Our target today is Dps from a Bacteroidota species, a ferritin-like protein that binds DNA and stores iron, which helps protect bacteria from oxidative damage.

Target sequence: MKIQIGIANNHRQAIADQLIKILADENILYTKTKNAHWNVEGADCYGKHVFFETQYKQLDDIINSIAERIRSLGHVVPATLQSYLRLTHFTEQIEERHNGQAFITELLQDHESLILILCEYIMSCKDDLHDIATEHFITRLLEIHQKMAWLLRSHIIE

The binder is a 65-residue minibinder. This is the starting design, our first parent:

Starting binder: MSKELKKYIEKQVKRIKKLIKKLKPDEQEYYLSLLEAIADTQVDKKQVDRALKRMERQVKKEIKK

A word of caution: nothing here has been made or tested in a lab, so structures and binding effects alike are computed.

The site lies on helices of the target. Down its middle runs a greasy strip: Leu116, Cys119, Ile122 and Met123. Around it sit charged residues: Glu112, Glu120, Lys126, Asp127, Asp128 and Glu135. The binder meets this surface with its helix 2, its helix 3 and the loop between them. In the starting model, Leu34 and Ile38 of helix 2 cover the strip, the loop sits over Glu112 and Leu116, and Arg50, Arg54 and Lys61 of helix 3 pair with target acids. Each mutant is compared with the parent, the best design so far.

### Q42R + V43H

Checked Q42R + V43H in silico; it looks like a serious binder downgrade. Both residues sit in the loop. Arg42 keeps the backbone hydrogen bond to the target's Glu112. At 43, valine rests on Glu112 and Leu116, while histidine touches Gln109 and Glu112 and loses the leucine. A likely reason is that a polar ring replaces a greasy contact, though the two edits can't be separated. The parent stays.

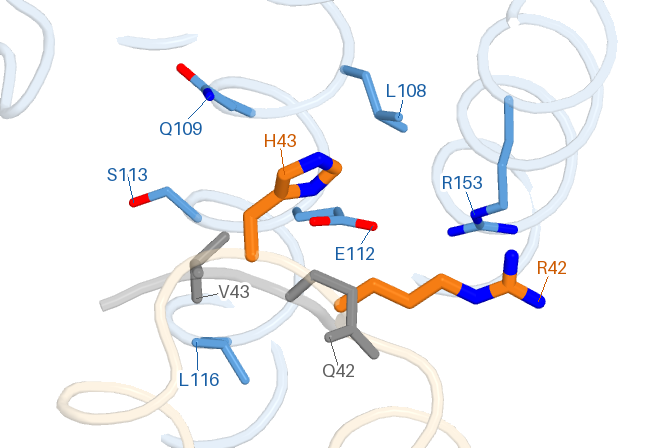
Q42R and V43H beside target residues Gln109, Glu112 and Leu116, with old side chains in gray, new ones in orange and the target in blue. Throughout, dashed lines are the polar contacts of just the one model drawn; the discussion ignores those that don't recur across predictions.

### L34V + Q47R

Here L34V + Q47R is examined. Predicted binding to the target is diminished by it. Leu34, in helix 2, packs on the target's Ile122 and Met123; the shorter valine reaches Cys119 and Met123 instead. Gln47, in helix 3, makes two hydrogen bonds to Ser113 and rests on Leu116; arginine keeps only one of those bonds. Arg50 also loses its salt bridge with Glu120. Perhaps the smaller side chain at 34 covers less of the strip, but the edits share the blame. The parent stays.

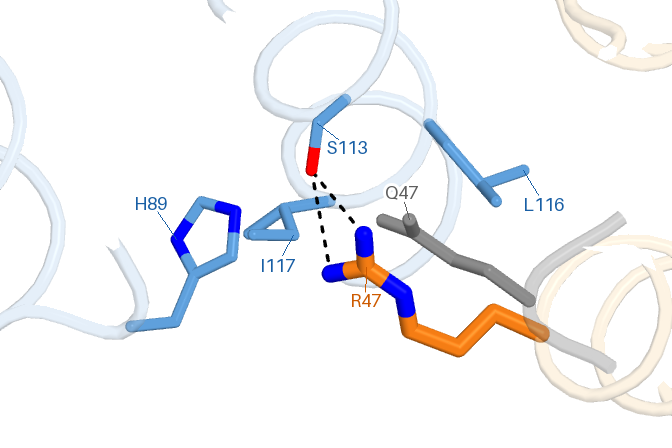
Q47R in helix 3, drawn with target residues Ser113, Leu116 and Ile117.

### Y31F + L34H

One would expect the Y31F + L34H mutant, compared with the parent, to bind the target far more weakly. Both residues are in helix 2. Tyr31 lies against the target's Lys126, and Leu34 against Ile122 and Met123. For the mutant, the model settles on no trustworthy placement, so there are no new contacts to read. Putting polar histidine over a greasy patch is a plausible culprit, but the pair was only tried together. The parent stays.

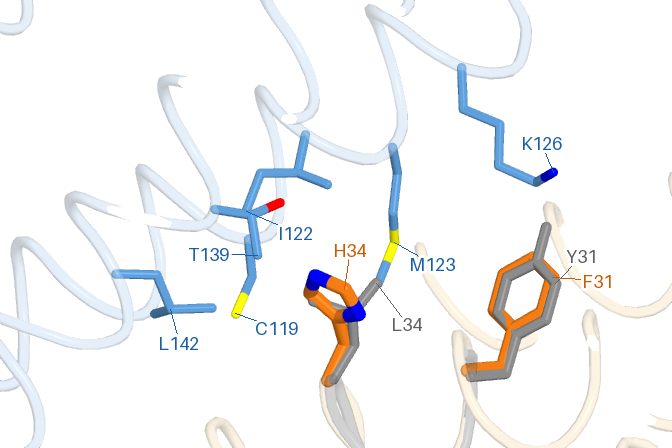
Y31F and L34H in helix 2, near target residues Ile122, Met123 and Lys126.

### E27Y + A51L

Checked E27Y + A51L in silico; it looks like a marked binder downgrade. Glu27, in helix 2, pairs with the target's Lys126. Tyrosine gives up that charge pairing, lies over Met123, Lys126 and Asp127, and hydrogen-bonds to Asp127. In helix 3, Ala51 touches Glu120, whereas Leu51 lands on Glu112 and Ser113. The whole binder has moved, so this is a different pose and not a simple swap of contacts. Leucine's extra bulk may help push it there. The parent stays.

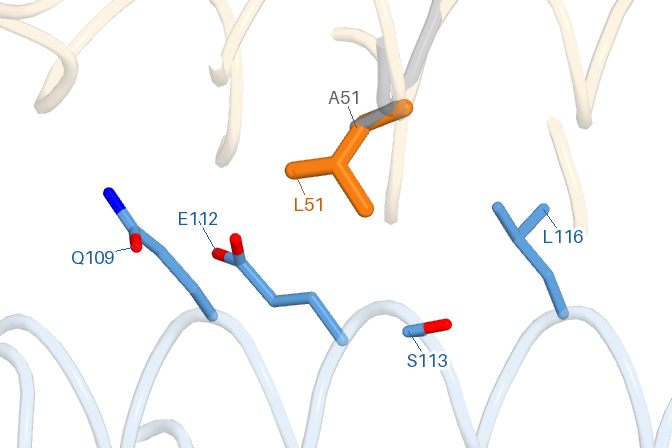
A51L in the shifted pose, with the old binder overlaid, near target residues Glu112, Ser113 and Leu116.

### V43P

Here V43P is examined, on its own. Predicted binding to the target is diminished by it. Val43, in the loop, rests on the target's Glu112 and Leu116; proline keeps only Leu116. The lost contact with Glu112 may account for the drop, at least in this parent, which stays.

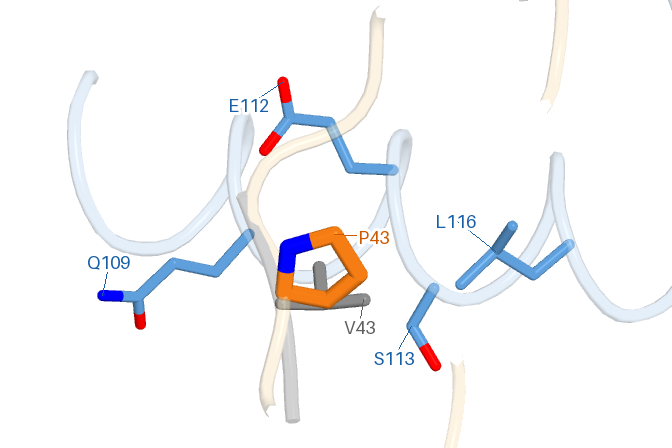
V43P in the loop, beside target residues Glu112 and Leu116.

### Q47L

One would expect the Q47L mutant, compared with the parent, to bind the target about as tightly. Gln47, in helix 3, hydrogen-bonds to Ser113's side chain and backbone and packs on Ser113 and Leu116. Leucine drops both bonds and keeps Leu116. This is a useful isolated test: losing polar contacts with Ser113 costs little here, perhaps because a greasy side chain suits Leu116. With no gain, the parent stays.

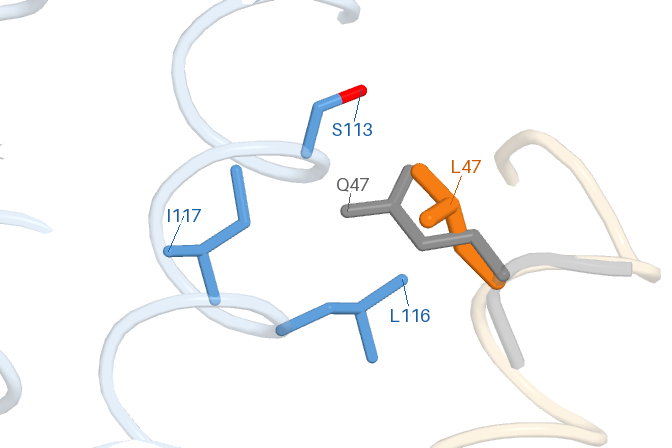
Q47L in helix 3, with target residues Ser113 and Leu116.

### I38F + V48Y

Checked I38F + V48Y in silico; it looks like a heavy binder downgrade. Ile38, in helix 2, sits on the target's Leu116 and Cys119. Val48, in helix 3, only grazes Leu116. Both edits bring in larger aromatic rings, and the model no longer finds a placement it trusts. Excess bulk is the natural suspicion, but without a reliable pose it remains one. The parent stays.

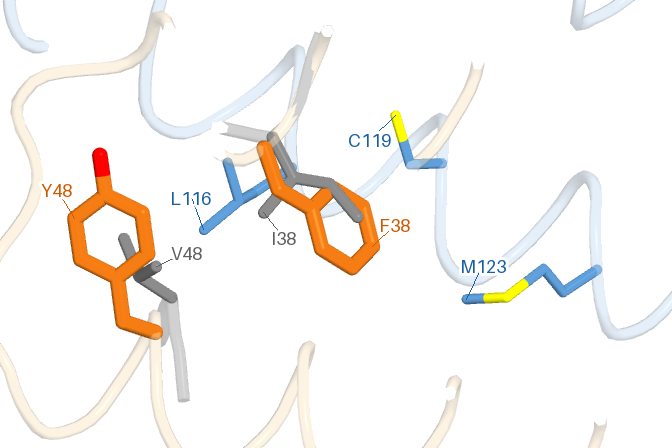
I38F and V48Y, near target residues Leu116, Cys119 and Met123.

### T41M + K61H

Here T41M + K61H is examined. Predicted binding to the target is strongly diminished by it. Thr41, in the loop, touches the target's Glu112 and Leu116; methionine touches these and Ile115 too. Lys61, in helix 3, has a salt bridge with Asp127, and histidine hardly reaches that residue. Meanwhile the binder's own Glu62 comes close to Asp127, negative against negative. Weaker charge pairing around Asp127 may matter, but the larger residue at 41 is an equal suspect. The parent stays.

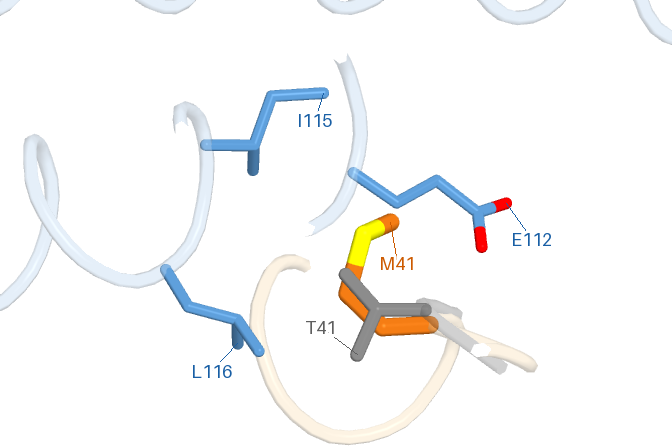
T41M in the loop, near target residues Glu112, Ile115 and Leu116.

### Y31L + Q47A

One would expect the Y31L + Q47A mutant, compared with the parent, to bind the target more weakly. In helix 2, Tyr31 leaves the target's Lys126 and Leu31 packs on Met123. In helix 3, Ala47 loses the hydrogen bonds to Ser113 and scarcely meets Leu116. Tyr30 also lets go of Glu135. Since leucine at 47 is roughly neutral, alanine's small size could be part of the problem, but the change at 31 clouds that reading. The parent stays.

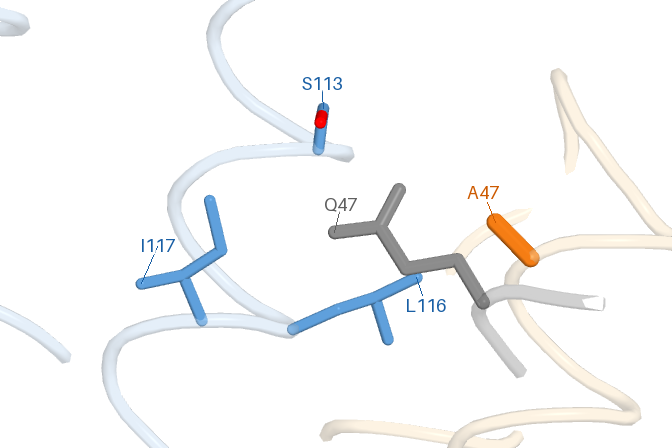
Q47A in helix 3, with target residues Ser113 and Leu116.

### I38L + R50Q

Checked I38L + R50Q in silico; it looks like a binder downgrade. Leu38, in helix 2, touches the same target residues as isoleucine did, Leu116 and Cys119. Gln50, in helix 3, can't replace arginine's salt bridge with Glu120, though the binder's Arg54 picks that partner up. The lost charge at 50 may contribute, but the new isomer at 38 can't be cleared. The parent stays.

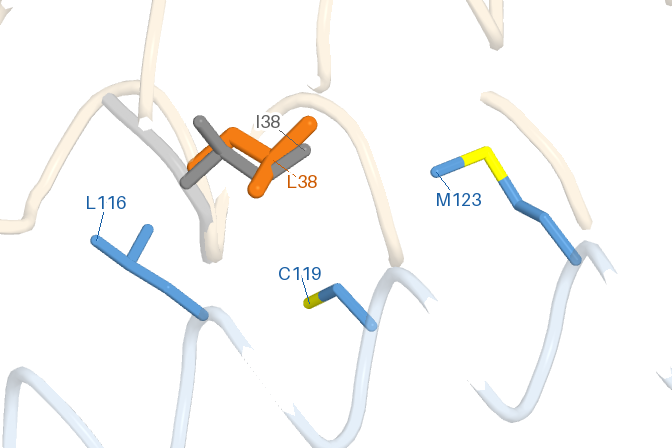
I38L in helix 2, over target residues Leu116 and Cys119.

### Y31R

Here Y31R is examined, alone. Predicted binding to the target is diminished by it. Tyr31, in helix 2, rests on the target's Lys126. Arginine finds a salt bridge with Asp127 instead, while Leu34 and Gln58 both lose their packing on Met123. So one new salt bridge doesn't pay for what goes missing, possibly because the greasy contacts nearby matter more. The parent stays.

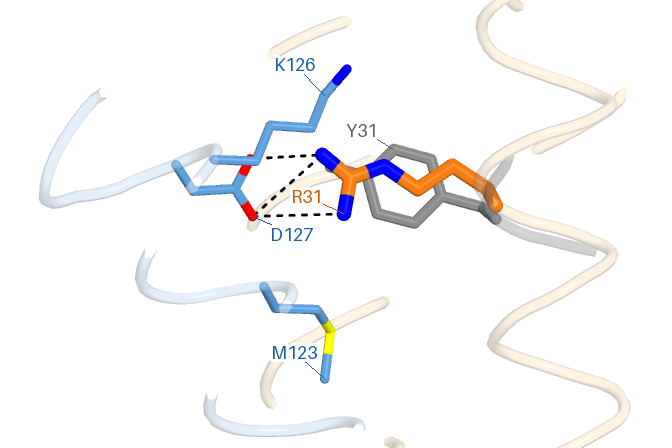
Y31R in helix 2, near target residues Lys126 and Asp127.

### Y30F + T41A

One would expect the Y30F + T41A mutant, compared with the parent, to bind the target more tightly. Tyr30, in helix 2, packs on the target's Ile122, Lys126 and Glu135 and hydrogen-bonds to Glu135. Phenylalanine gives up that bond and packs on Ile122, Met123 and Lys126. In the loop, Ala41 keeps Leu116 but not Glu112. A less polar ring plausibly suits Ile122 and Met123, though the credit is shared. Both edits are carried forward in the new parent.

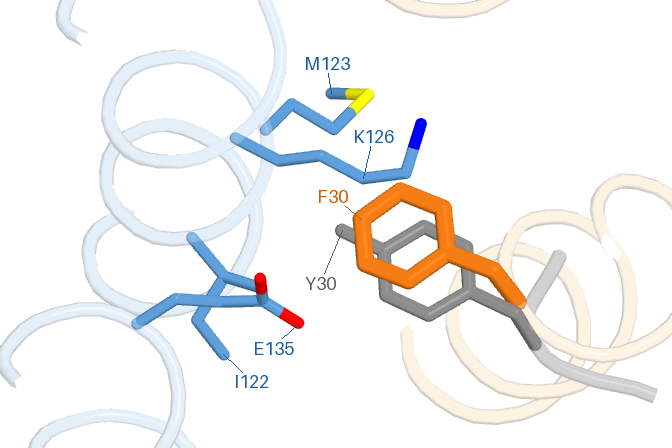
Y30F in helix 2, with target residues Ile122, Met123, Lys126 and Glu135.

### L34A + A37V

Checked L34A + A37V in silico; it looks like a severe binder downgrade. In helix 2, Leu34 covers the target's Cys119, Ile122 and Met123, and alanine merely brushes Cys119 and Met123. Next to it, Val37 gains a firmer hold on Cys119. That doesn't make up the difference, probably because so much greasy surface is lost at 34, but the edits were only tried as a pair. The parent stays.

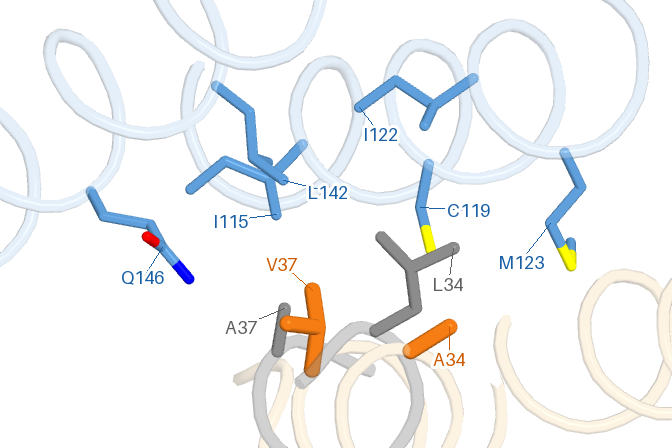
L34A and A37V in helix 2, near target residues Cys119, Ile122 and Met123.

### Q58S

Here Q58S is examined, by itself. Predicted binding to the target is enhanced by it. Gln58, in helix 3, packs on and hydrogen-bonds to the target's Asp127. Serine, though shorter, keeps a hydrogen bond to Asp127 and packs on Met123. Glu27 also regains its salt bridge with Lys126. A small polar residue seems to fit this spot between an acid and a greasy neighbor. Ser58 goes into the new parent.

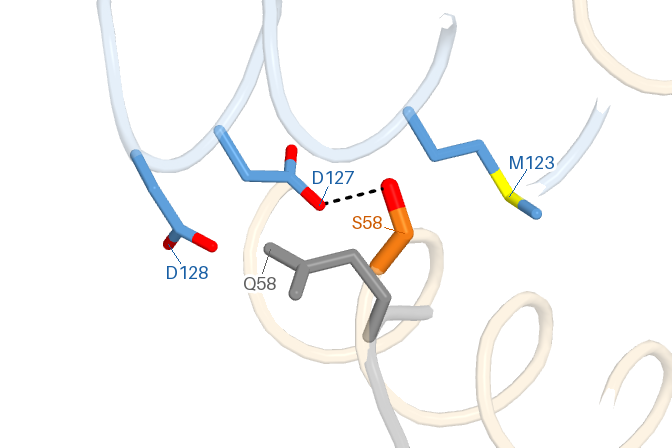
Q58S in helix 3, between target residues Met123 and Asp127.

### A41L + Q47T

One would expect the A41L + Q47T mutant, compared with the parent, to bind the target far more weakly. In the loop, Leu41 touches the same target residues as Ala41: Glu112, Ile115 and Leu116. In helix 3, Thr47 keeps Leu116 but loses the hydrogen bonds to Ser113. Arg50 loses its salt bridge with Glu120 as well. Extra bulk at 41 may disturb the fit, but the contacts don't fully explain so large a drop. The parent stays.

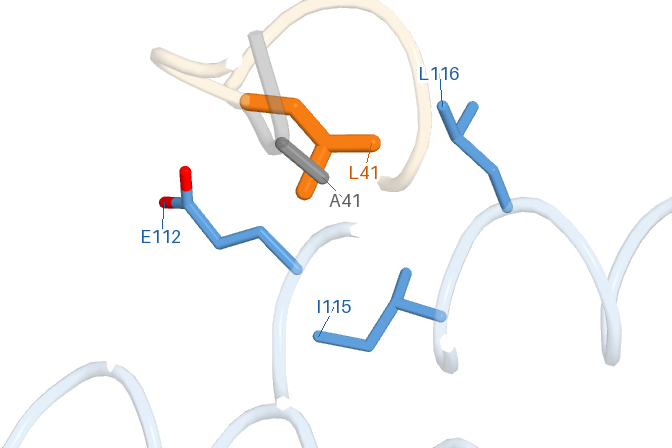
A41L in the loop, near target residues Glu112, Ile115 and Leu116.

### F30Y + I38L

Checked F30Y + I38L in silico; it looks like a steep binder downgrade. Both are in helix 2. Tyr30 restores the hydrogen bond to the target's Glu135 and keeps the packing on Ile122, Lys126 and Glu135. Leu38 still covers Leu116 and Cys119. Glu27 does lose its salt bridge with Lys126, but on the whole the contacts don't explain the size of the drop. The parent stays.

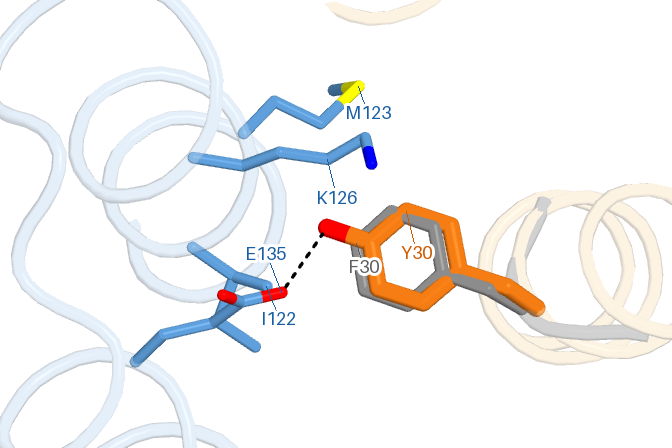
F30Y in helix 2, with target residues Ile122, Lys126 and Glu135.

### V43P + L52F

Here V43P + L52F is examined. Predicted binding to the target is enhanced by it. Proline returns to the loop, now in a parent with Phe30, Ala41 and Ser58. Val43 touches the target's Gln109 and Glu112 in this parent; Pro43 touches Glu112, Ser113 and Leu116. Residue 52, in helix 3, has no steady target contact before or after. Gln47 loses some of its hold on Ser113 and Leu116, while Ala51 gains Leu116. The greasier contact at 43 may help, but Phe52 could act from within the binder. Both edits are kept.

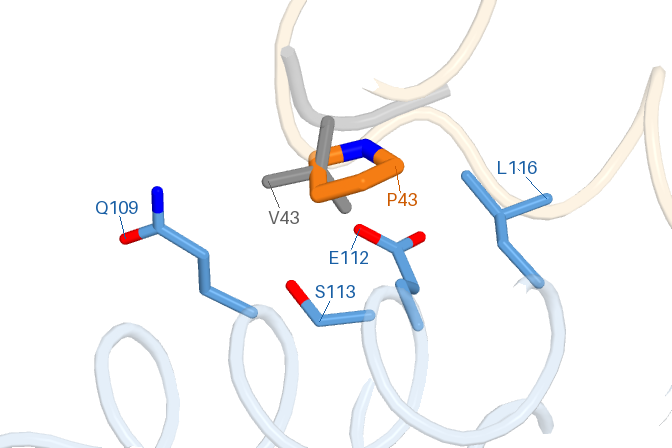
V43P in the loop, with target residues Glu112, Ser113 and Leu116.

### The final design

This last mutant is the overall best. It carries Y30F, T41A, V43P, L52F and Q58S, and is predicted to bind far better than the starting design.

Final binder: MSKELKKYIEKQVKRIKKLIKKLKPDEQEFYLSLLEAIADAQPDKKQVDRAFKRMERSVKKEIKK

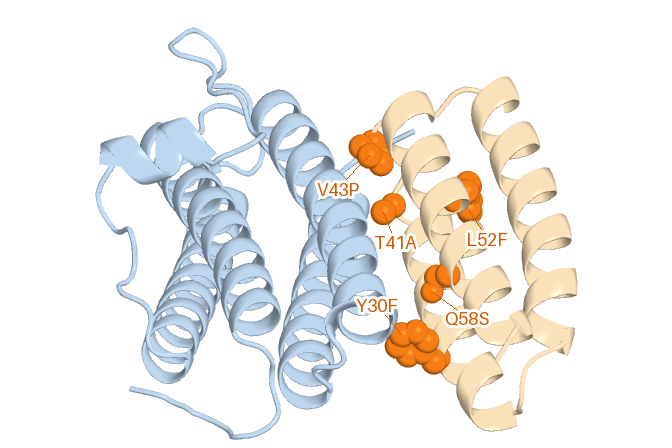
The whole complex, with the target in pale blue, the binder in pale orange and the changed side chains as orange spheres.

### What this target wants

The predictions favor a greasy helix 2 laid along the target's Leu116, Cys119, Ile122 and Met123. Leucine at 34 and isoleucine at 38 are the side chains to keep: every replacement tried there scores as a loss, though always alongside another edit. At 30, phenylalanine looks better than tyrosine, again only in pairs. At 31, tyrosine against Lys126 is favored, and arginine alone is a clear step down.

The loop seems to want a small residue at 41: alanine appears in a gain, methionine and leucine in large losses, all in pairs. Proline at 43 depends on its surroundings, losing alone in the first parent and winning later beside Phe52.

On helix 3, serine at 58 has the cleanest support, since it was changed alone. Position 47 tolerates leucine, so its hydrogen bonds to Ser113 look dispensable. Basic residues at 54 and 61 face Asp127 and Asp128, a sensible charge match to preserve, though 54 was never varied and 61 only in a pair.

What to avoid, then, is polar or undersized side chains over the greasy strip, bulk at 41, and trading greasy cover for a single new polar contact.